Antibody Fv design against ribosomal protein bL21

The starting design was an antibody Fv modelled against the strands and adjoining loops of large ribosomal subunit protein bL21.

Target: MYAVFQSGGKQHRVAEGQIVRLEKLNVETGATIDFNEVLMVAAGDTFKVGAPFVEGGKVVAEVVAHGRGEKVTIVKFRRRKHHRKQAGHRQWFTEVKITGISA

Starting design: VH: QVQLVQSGAEVKKPGASVKVSCKASGYTFTYYDINWMRQAPGQGLEWMGWILPKLRITKYADKFQGRVTFTLDTSISTAYMELSRLRSDDTAVYYCARDYPQEVFAFGYWGQGTLVTVSS VL: DVVMTQSPLSLPVTLGQPASISCRSSQSRPYKYSPSDLHWYLQKPGQSPQLLIYKASERASGVPDRFSGSGSGTDFTLKISRVEAEDVGVYYCMQLYDELSTFGQGTKLEIK

Here is the predicted structure of the unmutated complex.
């Protein structure tokens, strides 16, 4: 079974157990998130495509880290500590583990 | 039976492009993604990316971003990989693969491979 | 990016003896979750790769039970309890992380 869901304006194709980096979310490490913007779910011969989202489609994930350019173990979300700034580009992410897919 | 049958070997000059086809049979083509890999002579496998036929969305490995394009013709259940601005180090066998039924992203079915030779 | 490191790169084995291949991921993550994203492939001489083990330990259809996989976190092992002539080829581990698939360098198994 896999799903395609949208987060941060990007599409992610995922299966249960997969680790993915998403555009940063304000959710604490260890918390569970539901993603309801599901474009597609495929399970064996069952195949659901949203218009644009699958009705009742849900991807469940656990937040495992937040970071920038590398894995970071943090107890909770923080705003950037002091304005350490390079040429204006930061790649903050929230790393999640997919724990369930349903539709 | 699930089968992936690829186009024949090609010889190209540097700077040219190549388009490799992968014809699928034995399953519903739009249900599964197609992954592309390559293997330079005497070297290991390298993942290039995937295309999901149903939604026509793609993922490319960073190394190939900007040079590779995955396309489809769903009427004949065929996926294509086009690699542009070829260099001699693009000489490789190119493979398409489909996911294993019990575990997506595990490549359970492979095409026979297509040798692309890039030489002056 | 993830780098998958296999050891050894060359593995000569006497027929009927055991073999063991190690795969290490540069990806660091919580140990408690089995890496369902790690798979093993065999490429026999002159053939396309074939799926051997998926989810670190599950045998693909038709794979003999002399093949076993184990590991978690960053360290994974493929074992062959008794090597047969048909087992000759190059073994690759592969990890899916952050939507990217990354192969190890390969381990060439030969009968000595």
């Amino acid at each position: 079974m896999y799903a395609v869901f949208q987060s941060g304006g990007k599409q992610h194709r995922v299966a249960e157990g997969q680790i993915v980096r998403l555009e940063k979310l304000n959710v604490e490490t260890g918390a569970t998130i539901d993603f309801n913007e599901v474009l597609m779910v495929a399970a064996g011969d069952t195949f659901k495509v949203g218009a644009p989202f699958v009705e009742g489609g849900k991807v469940v994930a656990e937040v495992v880290a937040h970071g920038r350019g590398e894995k970071v173990t943090i107890v909770k979300f923080r705003r950037r500590k002091h304005h350490r700034k390079q040429a204006g580009h930061r790649q903050w992410f929230t790393e999640v583990k997919i724990t369930g897919i349903s539709a | 039976q699930v089968q992936l049958v690829q186009s024949g070997a090609e010889v190209k000059k540097p700077g040219a492009s190549v388009k490799v086809s992968c014809k699928a049979s034995g399953y519903t083509f739009t249900y599964y993604d197609i992954n592309w890999m390559r293997q330079a002579p005497g070297q290991g496998l390298e993942w290039m990316g995937w295309i999901l036929p149903k939604l026509r969305i793609t993922k490319y490995a960073d190394k190939f971003q900007g040079r590779v394009t995955f396309t489809l013709d769903t009427s004949i259940s065929t996926a294509y990989m086009e690699l542009s601005r070829l260099r001699s180090d693009d000489t490789a066998v190119y493979y398409c693969a489909r996911d294993y039924p019990q575990e997506v992203f595990a490549f359970g079915y492979w095409g026979q491979g297509t040798l692309v030779t890039v030489s002056s | 990016d993830v780098v998958m490191t296999q050891s050894p790169l060359s593995l000569p084995v006497t027929l009927g003896q055991p073999a063991s291949i190690s795969c290490r991921s540069s990806q660091s993550r919580p140990y408690k979750y089995s890496p369902s994203d790690l798979h093993w492939y065999l490429q026999k001489p002159g053939q396309s790769p074939q799926l051997l083990i998926y989810k670190a330990s599950e045998r693909a259809s038709g794979v003999p039970d002399r093949f076993s996989g184990s590991g978690s976190g960053t360290d994974f092992t493929l074992k062959i309890s008794r090597v047969e002539a048909e087992d000759v080829g190059v073994y690759y581990c592969m990890q899916l992380y952050d939507e990217l698939s990354t192969f190890g360098q390969g381990t060439k198994l030969e009968i000595k």

With each chain numbered sequentially, heavy-chain Asp33, Asp99, Trp50 and Phe105 surrounded target Arg13. Heavy-chain Leu52, Lys54 and Leu55 covered a largely hydrophobic patch formed by target Tyr2, Val4, Met40, Phe47 and Val49. Light-chain CDR-L3 lay along target Gln18 to Arg21, its Asp98 making a backbone-to-backbone hydrogen bond with target Ile19. All structures, and all gains or losses in binding, were computed rather than measured.

Trial 1. Heavy-chain L55N and I57D, both in CDR-H2, made the modelled interaction much weaker. Leu55 had rested on target Val4 and Met40, while Ile57 only grazed Val4. The variant could not be placed reliably, possibly because polar side chains are costly to bury against this nonpolar surface.

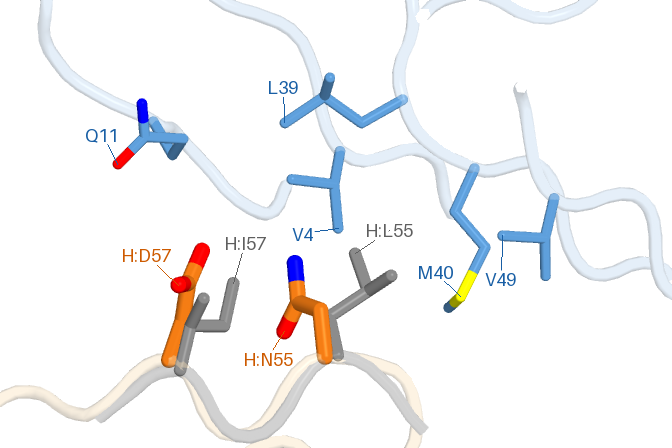
Heavy-chain L55N and I57D on the earlier pose, with old side chains gray, new ones orange, and target residues including Val4 and Met40 blue. Only one of the repeated predictions is pictured each time, with dashes for its possible hydrogen bonds; some don't hold up in repeat predictions, and the text doesn't count them.

Trial 2. Heavy-chain F105M, in CDR-H3, was predicted to be harmful. Phe105 had lain against target Arg13 and Gln18, whereas methionine met target Trp92 in a different pose. A flexible chain may have been a poor replacement for a flat ring beside the arginine.

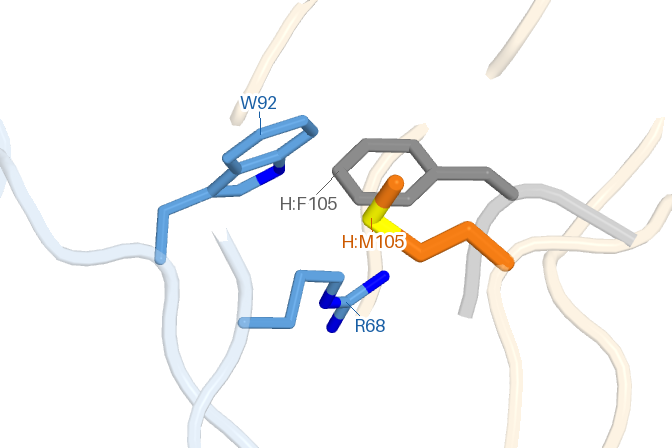
Heavy-chain F105M near target Arg68 and Trp92, with the old binder laid onto the new pose.

Trial 3. With heavy-chain F105E, the modelled interaction became far weaker, and no dependable pose emerged. Glutamate could in principle pair with target Arg13, but charge apparently did not compensate for the ring's packing against that residue and Gln18.

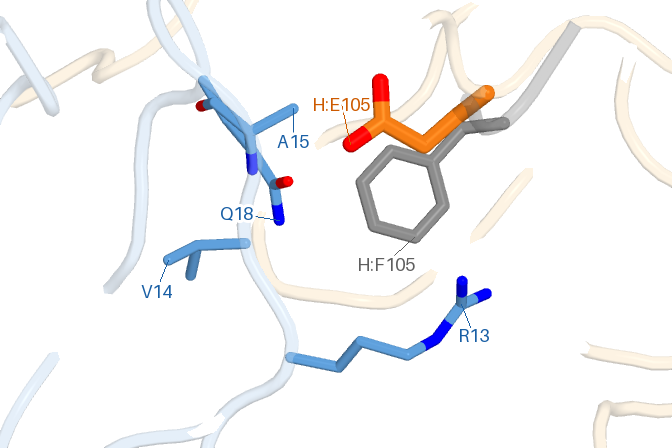
Heavy-chain F105E on the earlier pose, beside target Arg13 and Gln18.

Trial 4. Heavy-chain F105S was predicted to be severely damaging. The binder's placement became uncertain. Small, polar serine probably left empty much of the space that phenylalanine had filled beside target Arg13 and Gln18.

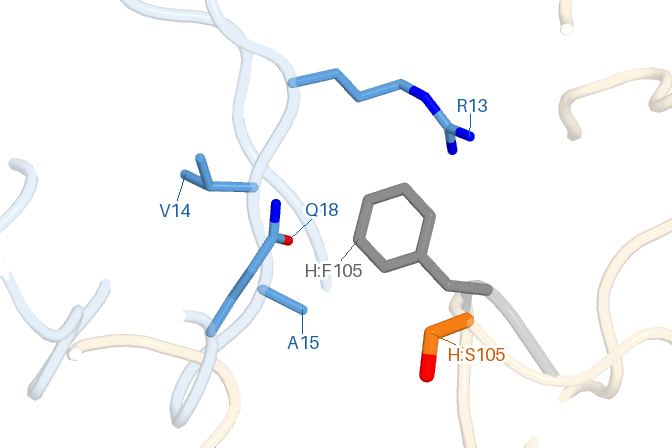
Heavy-chain F105S on the earlier pose, with target Arg13, Val14, Ala15 and Gln18.

Trial 5. Combining heavy-chain D33E in CDR-H1 with L55G greatly weakened the modelled interaction. Asp33 had formed a salt bridge with target Arg13, and Leu55 had covered target Val4 and Met40. The longer acid may have fitted poorly, or glycine may have uncovered the hydrophobic patch. No trustworthy pose resulted, and the two effects could not be separated.

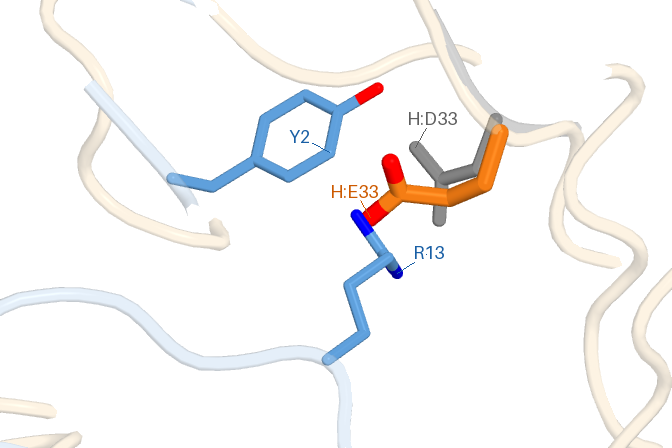
Heavy-chain D33E on the earlier pose, near target Tyr2 and Arg13.

Trial 6. Heavy-chain K54R, in CDR-H2, was predicted to be very harmful despite preserving the charge. Lys54 had leaned on target Met40, Phe47 and Val49, presumably using its hydrocarbon stem. Arginine's broader tip may not have fitted there, although no reliable pose was available to confirm this.

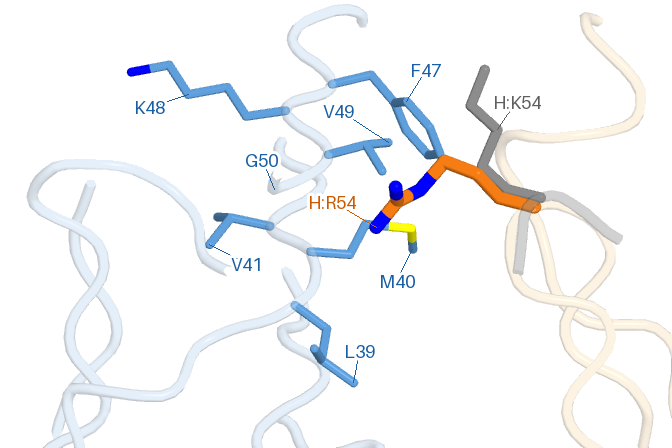
Heavy-chain K54R on the earlier pose, among target Met40, Phe47 and Val49.

Trial 7. Heavy-chain F105H weakened the modelled interaction. The pose changed, and histidine merely brushed target Trp92 instead of lying against Arg13 and Gln18. Aromatic character alone thus seemed insufficient, with phenylalanine's size and hydrophobicity probably mattering too.

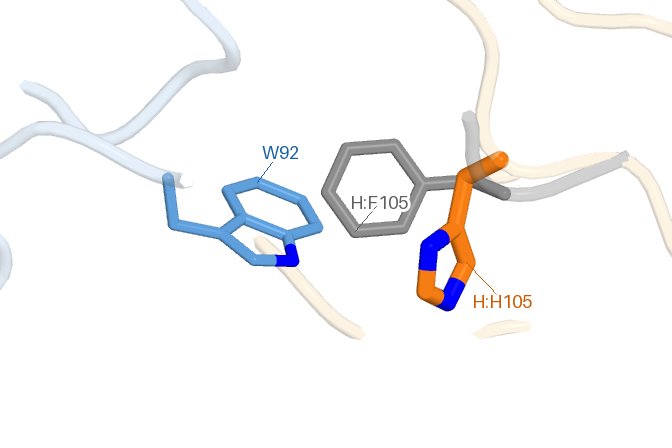
Heavy-chain F105H near target Trp92, with the old binder laid onto the new pose.

Trial 8. Heavy-chain F105I together with light-chain L96S, in CDR-L3, was predicted to be highly damaging. Both original residues had touched target Gln18, and Phe105 had also met target Arg13. The variant had no convincing placement. Losing the ring could have been enough, given the single substitutions there, so the effect of L96S remained unknown.

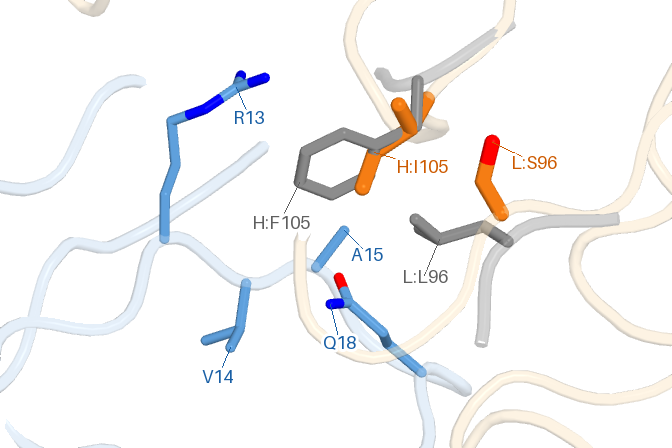
Heavy-chain F105I and light-chain L96S on the earlier pose, beside target Arg13 and Gln18.

Trial 9. Heavy-chain V104F in CDR-H3 and light-chain E99Y in CDR-L3 left the modelled interaction much weaker. Val104 had contacted target Tyr2 and Ala15, while Glu99 had hydrogen-bonded to target His12 and touched Val20. Either bulky ring might have crowded the interface, but the new contacts could not be established.

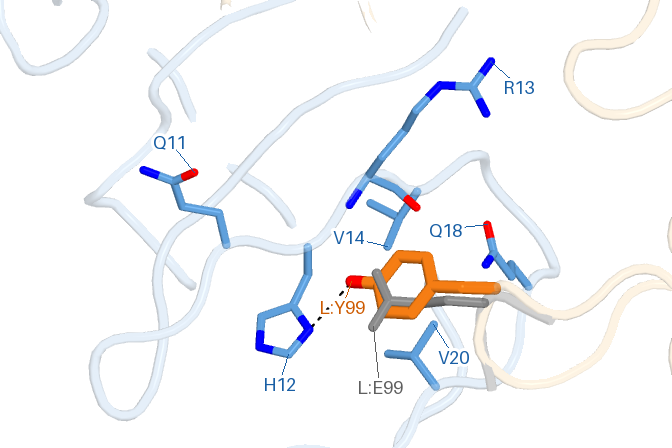
Light-chain E99Y with target His12, Arg13 and Val20.

Trial 10. Light-chain D37F in CDR-L1 and E99H made the modelled interaction stronger, and this variant replaced the start as the working design. Asp37 had lacked a stable contact, whereas Phe37 settled against target Gly17 and Gln18. His99 preserved the contacts with target His12 and Val20, and added packing against Arg13 and a hydrogen bond to its backbone. Target Tyr2 now met heavy-chain Gln102 and Phe105 instead of Val104, while target Gln18 lost heavy-chain Phe105 and light-chain Leu96. A ring can lie close against glycine's exposed backbone, which may have helped, but this trial isolated neither substitution.

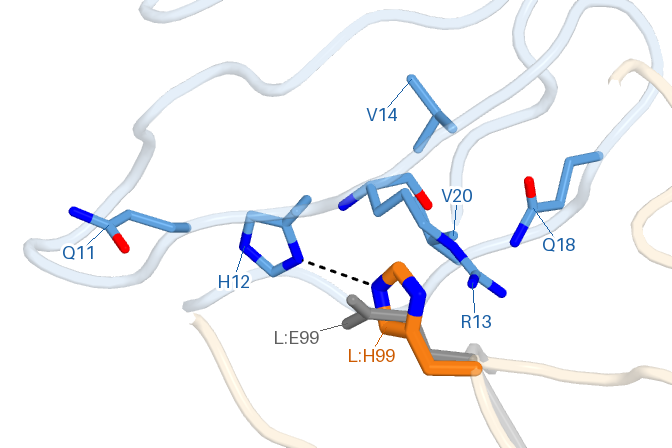
Light-chain E99H with target His12, Arg13 and Val20.

Trial 11. Heavy-chain D33K was predicted to be strongly harmful. It replaced a salt-bridge partner of target Arg13 with another positive charge, and repulsion plausibly explained why no credible pose was found.

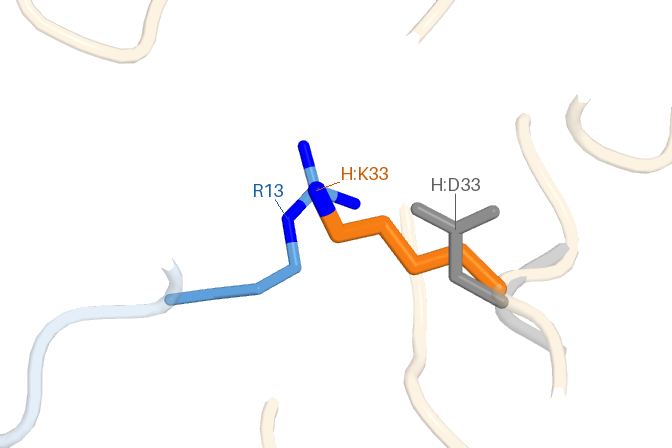
Heavy-chain D33K on the earlier pose, next to target Arg13.

Trial 12. After heavy-chain Y31H in CDR-H1 and K54E, the modelled interaction was far weaker and the pose unresolved. Tyr31 had made a backbone hydrogen bond to target Tyr2 and touched Asp45 and Phe47. Lys54 had spanned target Met40, Phe47 and Val49. The shorter glutamate may have brought charge too near that patch, though the histidine could also have contributed.

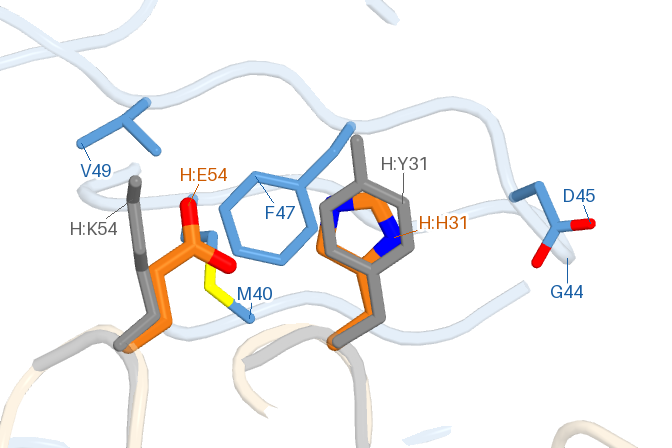
Heavy-chain Y31H and K54E on the earlier pose, near target Met40, Asp45 and Phe47.

Trial 13. Heavy-chain Y31N and light-chain S36L, in CDR-L1, were together predicted to be advantageous, and both entered the working design. Asn31 retained only the contact with target Phe47. Leu36 just reached target Glu16, where serine had made no lasting contact. Light-chain Tyr33 gained contact with target Gly17, while light-chain Tyr97 lost its hydrogen bond to target Arg21. These mixed changes did not clearly explain the gain.

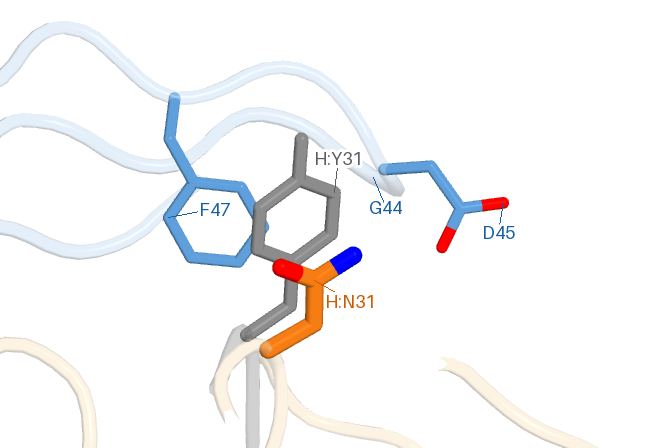
Heavy-chain Y31N with target Gly44, Asp45 and Phe47.

Trial 14. Light-chain H99E, a return to the starting residue, strengthened the modelled interaction and was kept. Glutamate still hydrogen-bonded to target His12 and touched Val20, but gave up histidine's contacts with target Arg13. Its negative charge may have suited this basic neighbourhood better. The result also pointed to D37F as the useful part of trial 10, although the background had since changed.

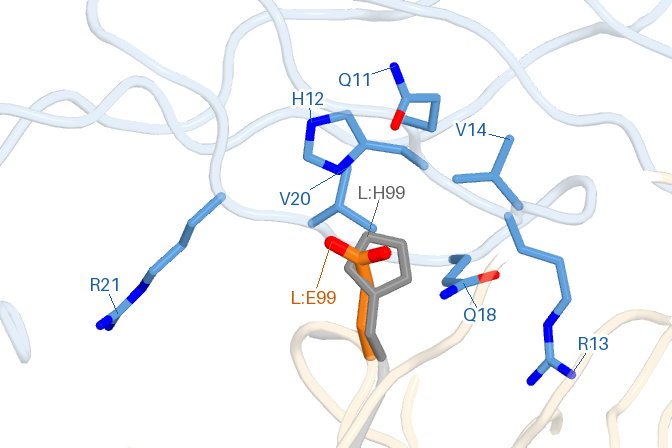
Light-chain H99E with target His12, Arg13, Val20 and Arg21.

Trial 15. Heavy-chain L52F in CDR-H2 with light-chain Y97M in CDR-L3 was predicted to be very damaging. Phe52 kept leucine's contact with target Met40 and added Tyr2, but Met97 lost tyrosine's packing on target Ile19 and its hydrogen bond to Glu95. Heavy-chain Lys54 and Leu55 also left target Met40, and light-chain Arg29 lost its salt bridge to target Glu95. New hydrogen bonds from heavy-chain Asn31 and Gln102 to target Tyr2, and contact between light-chain Tyr31 and target Ala65, apparently could not compensate. Either substitution could have been responsible.

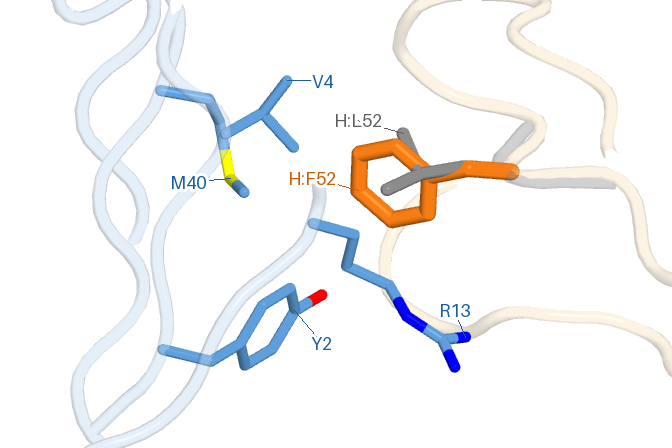
Heavy-chain L52F with target Tyr2, Val4, Arg13 and Met40.

Trial 16. Light-chain L36S and E99D were predicted to be tolerated, with little net change, and the working design stayed as it was. Ser36 lost leucine's faint contact with target Glu16. The shorter acid exchanged target His12 and Val20 for a salt bridge with Arg13. Heavy-chain Phe105 regained target Gln18, light-chain Tyr33 reached target Val64, and light-chain Tyr97 again hydrogen-bonded to target Arg21. Gains and losses may have balanced.

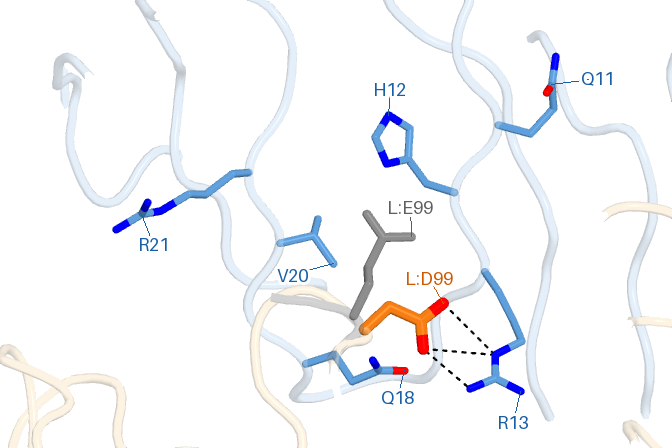
Light-chain E99D with target His12, Arg13 and Val20.

The best design came from trial 14. It differed from the start by heavy-chain Y31N and light-chain S36L and D37F, and its modelled interaction was much stronger, with a confidently predicted interface.

Final design: VH: QVQLVQSGAEVKKPGASVKVSCKASGYTFTNYDINWMRQAPGQGLEWMGWILPKLRITKYADKFQGRVTFTLDTSISTAYMELSRLRSDDTAVYYCARDYPQEVFAFGYWGQGTLVTVSS VL: DVVMTQSPLSLPVTLGQPASISCRSSQSRPYKYSPLFLHWYLQKPGQSPQLLIYKASERASGVPDRFSGSGSGTDFTLKISRVEAEDVGVYYCMQLYDELSTFGQGTKLEIK

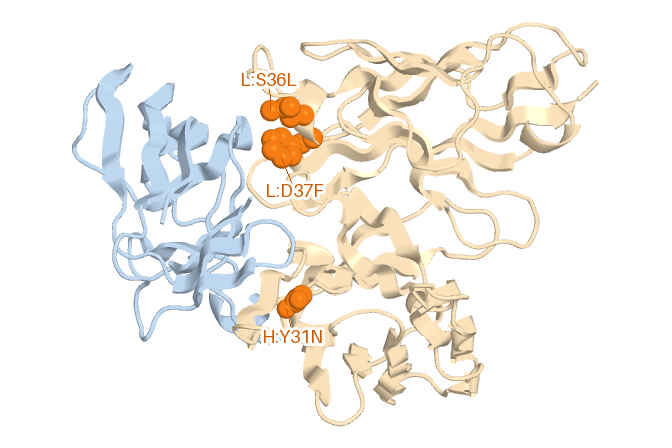
The final complex, with the target pale blue, the binder pale orange and side chains that differ from the start as orange spheres.

The predictions favored surrounding target Arg13 with acids and aromatic rings: heavy-chain Asp33, Asp99, Trp50 and Phe105. Single substitutions supported Asp33 and especially Phe105, while the other two went untested. The patch around target Met40 appeared to suit heavy-chain Leu52, Leu55, Ile57 and the slender stem of Lys54, although only the lysine was varied alone.

On the light chain, the predictions favored Phe37 over target Gly17 and Gln18, and an acid at position 99 near target His12 and Arg13. Light-chain Tyr97 and Asp98 held the target's Ile19 strand, and Tyr97 joined light-chain Arg29 in engaging target Glu95. Heavy-chain Asn31 and light-chain Leu36 were predicted to be helpful as a pair, for unclear reasons. The changes to avoid were a positive charge at heavy-chain position 33, replacement of heavy-chain Phe105 or Lys54 and, less certainly, polar or bulkier residues over the hydrophobic patch or loss of light-chain Tyr97.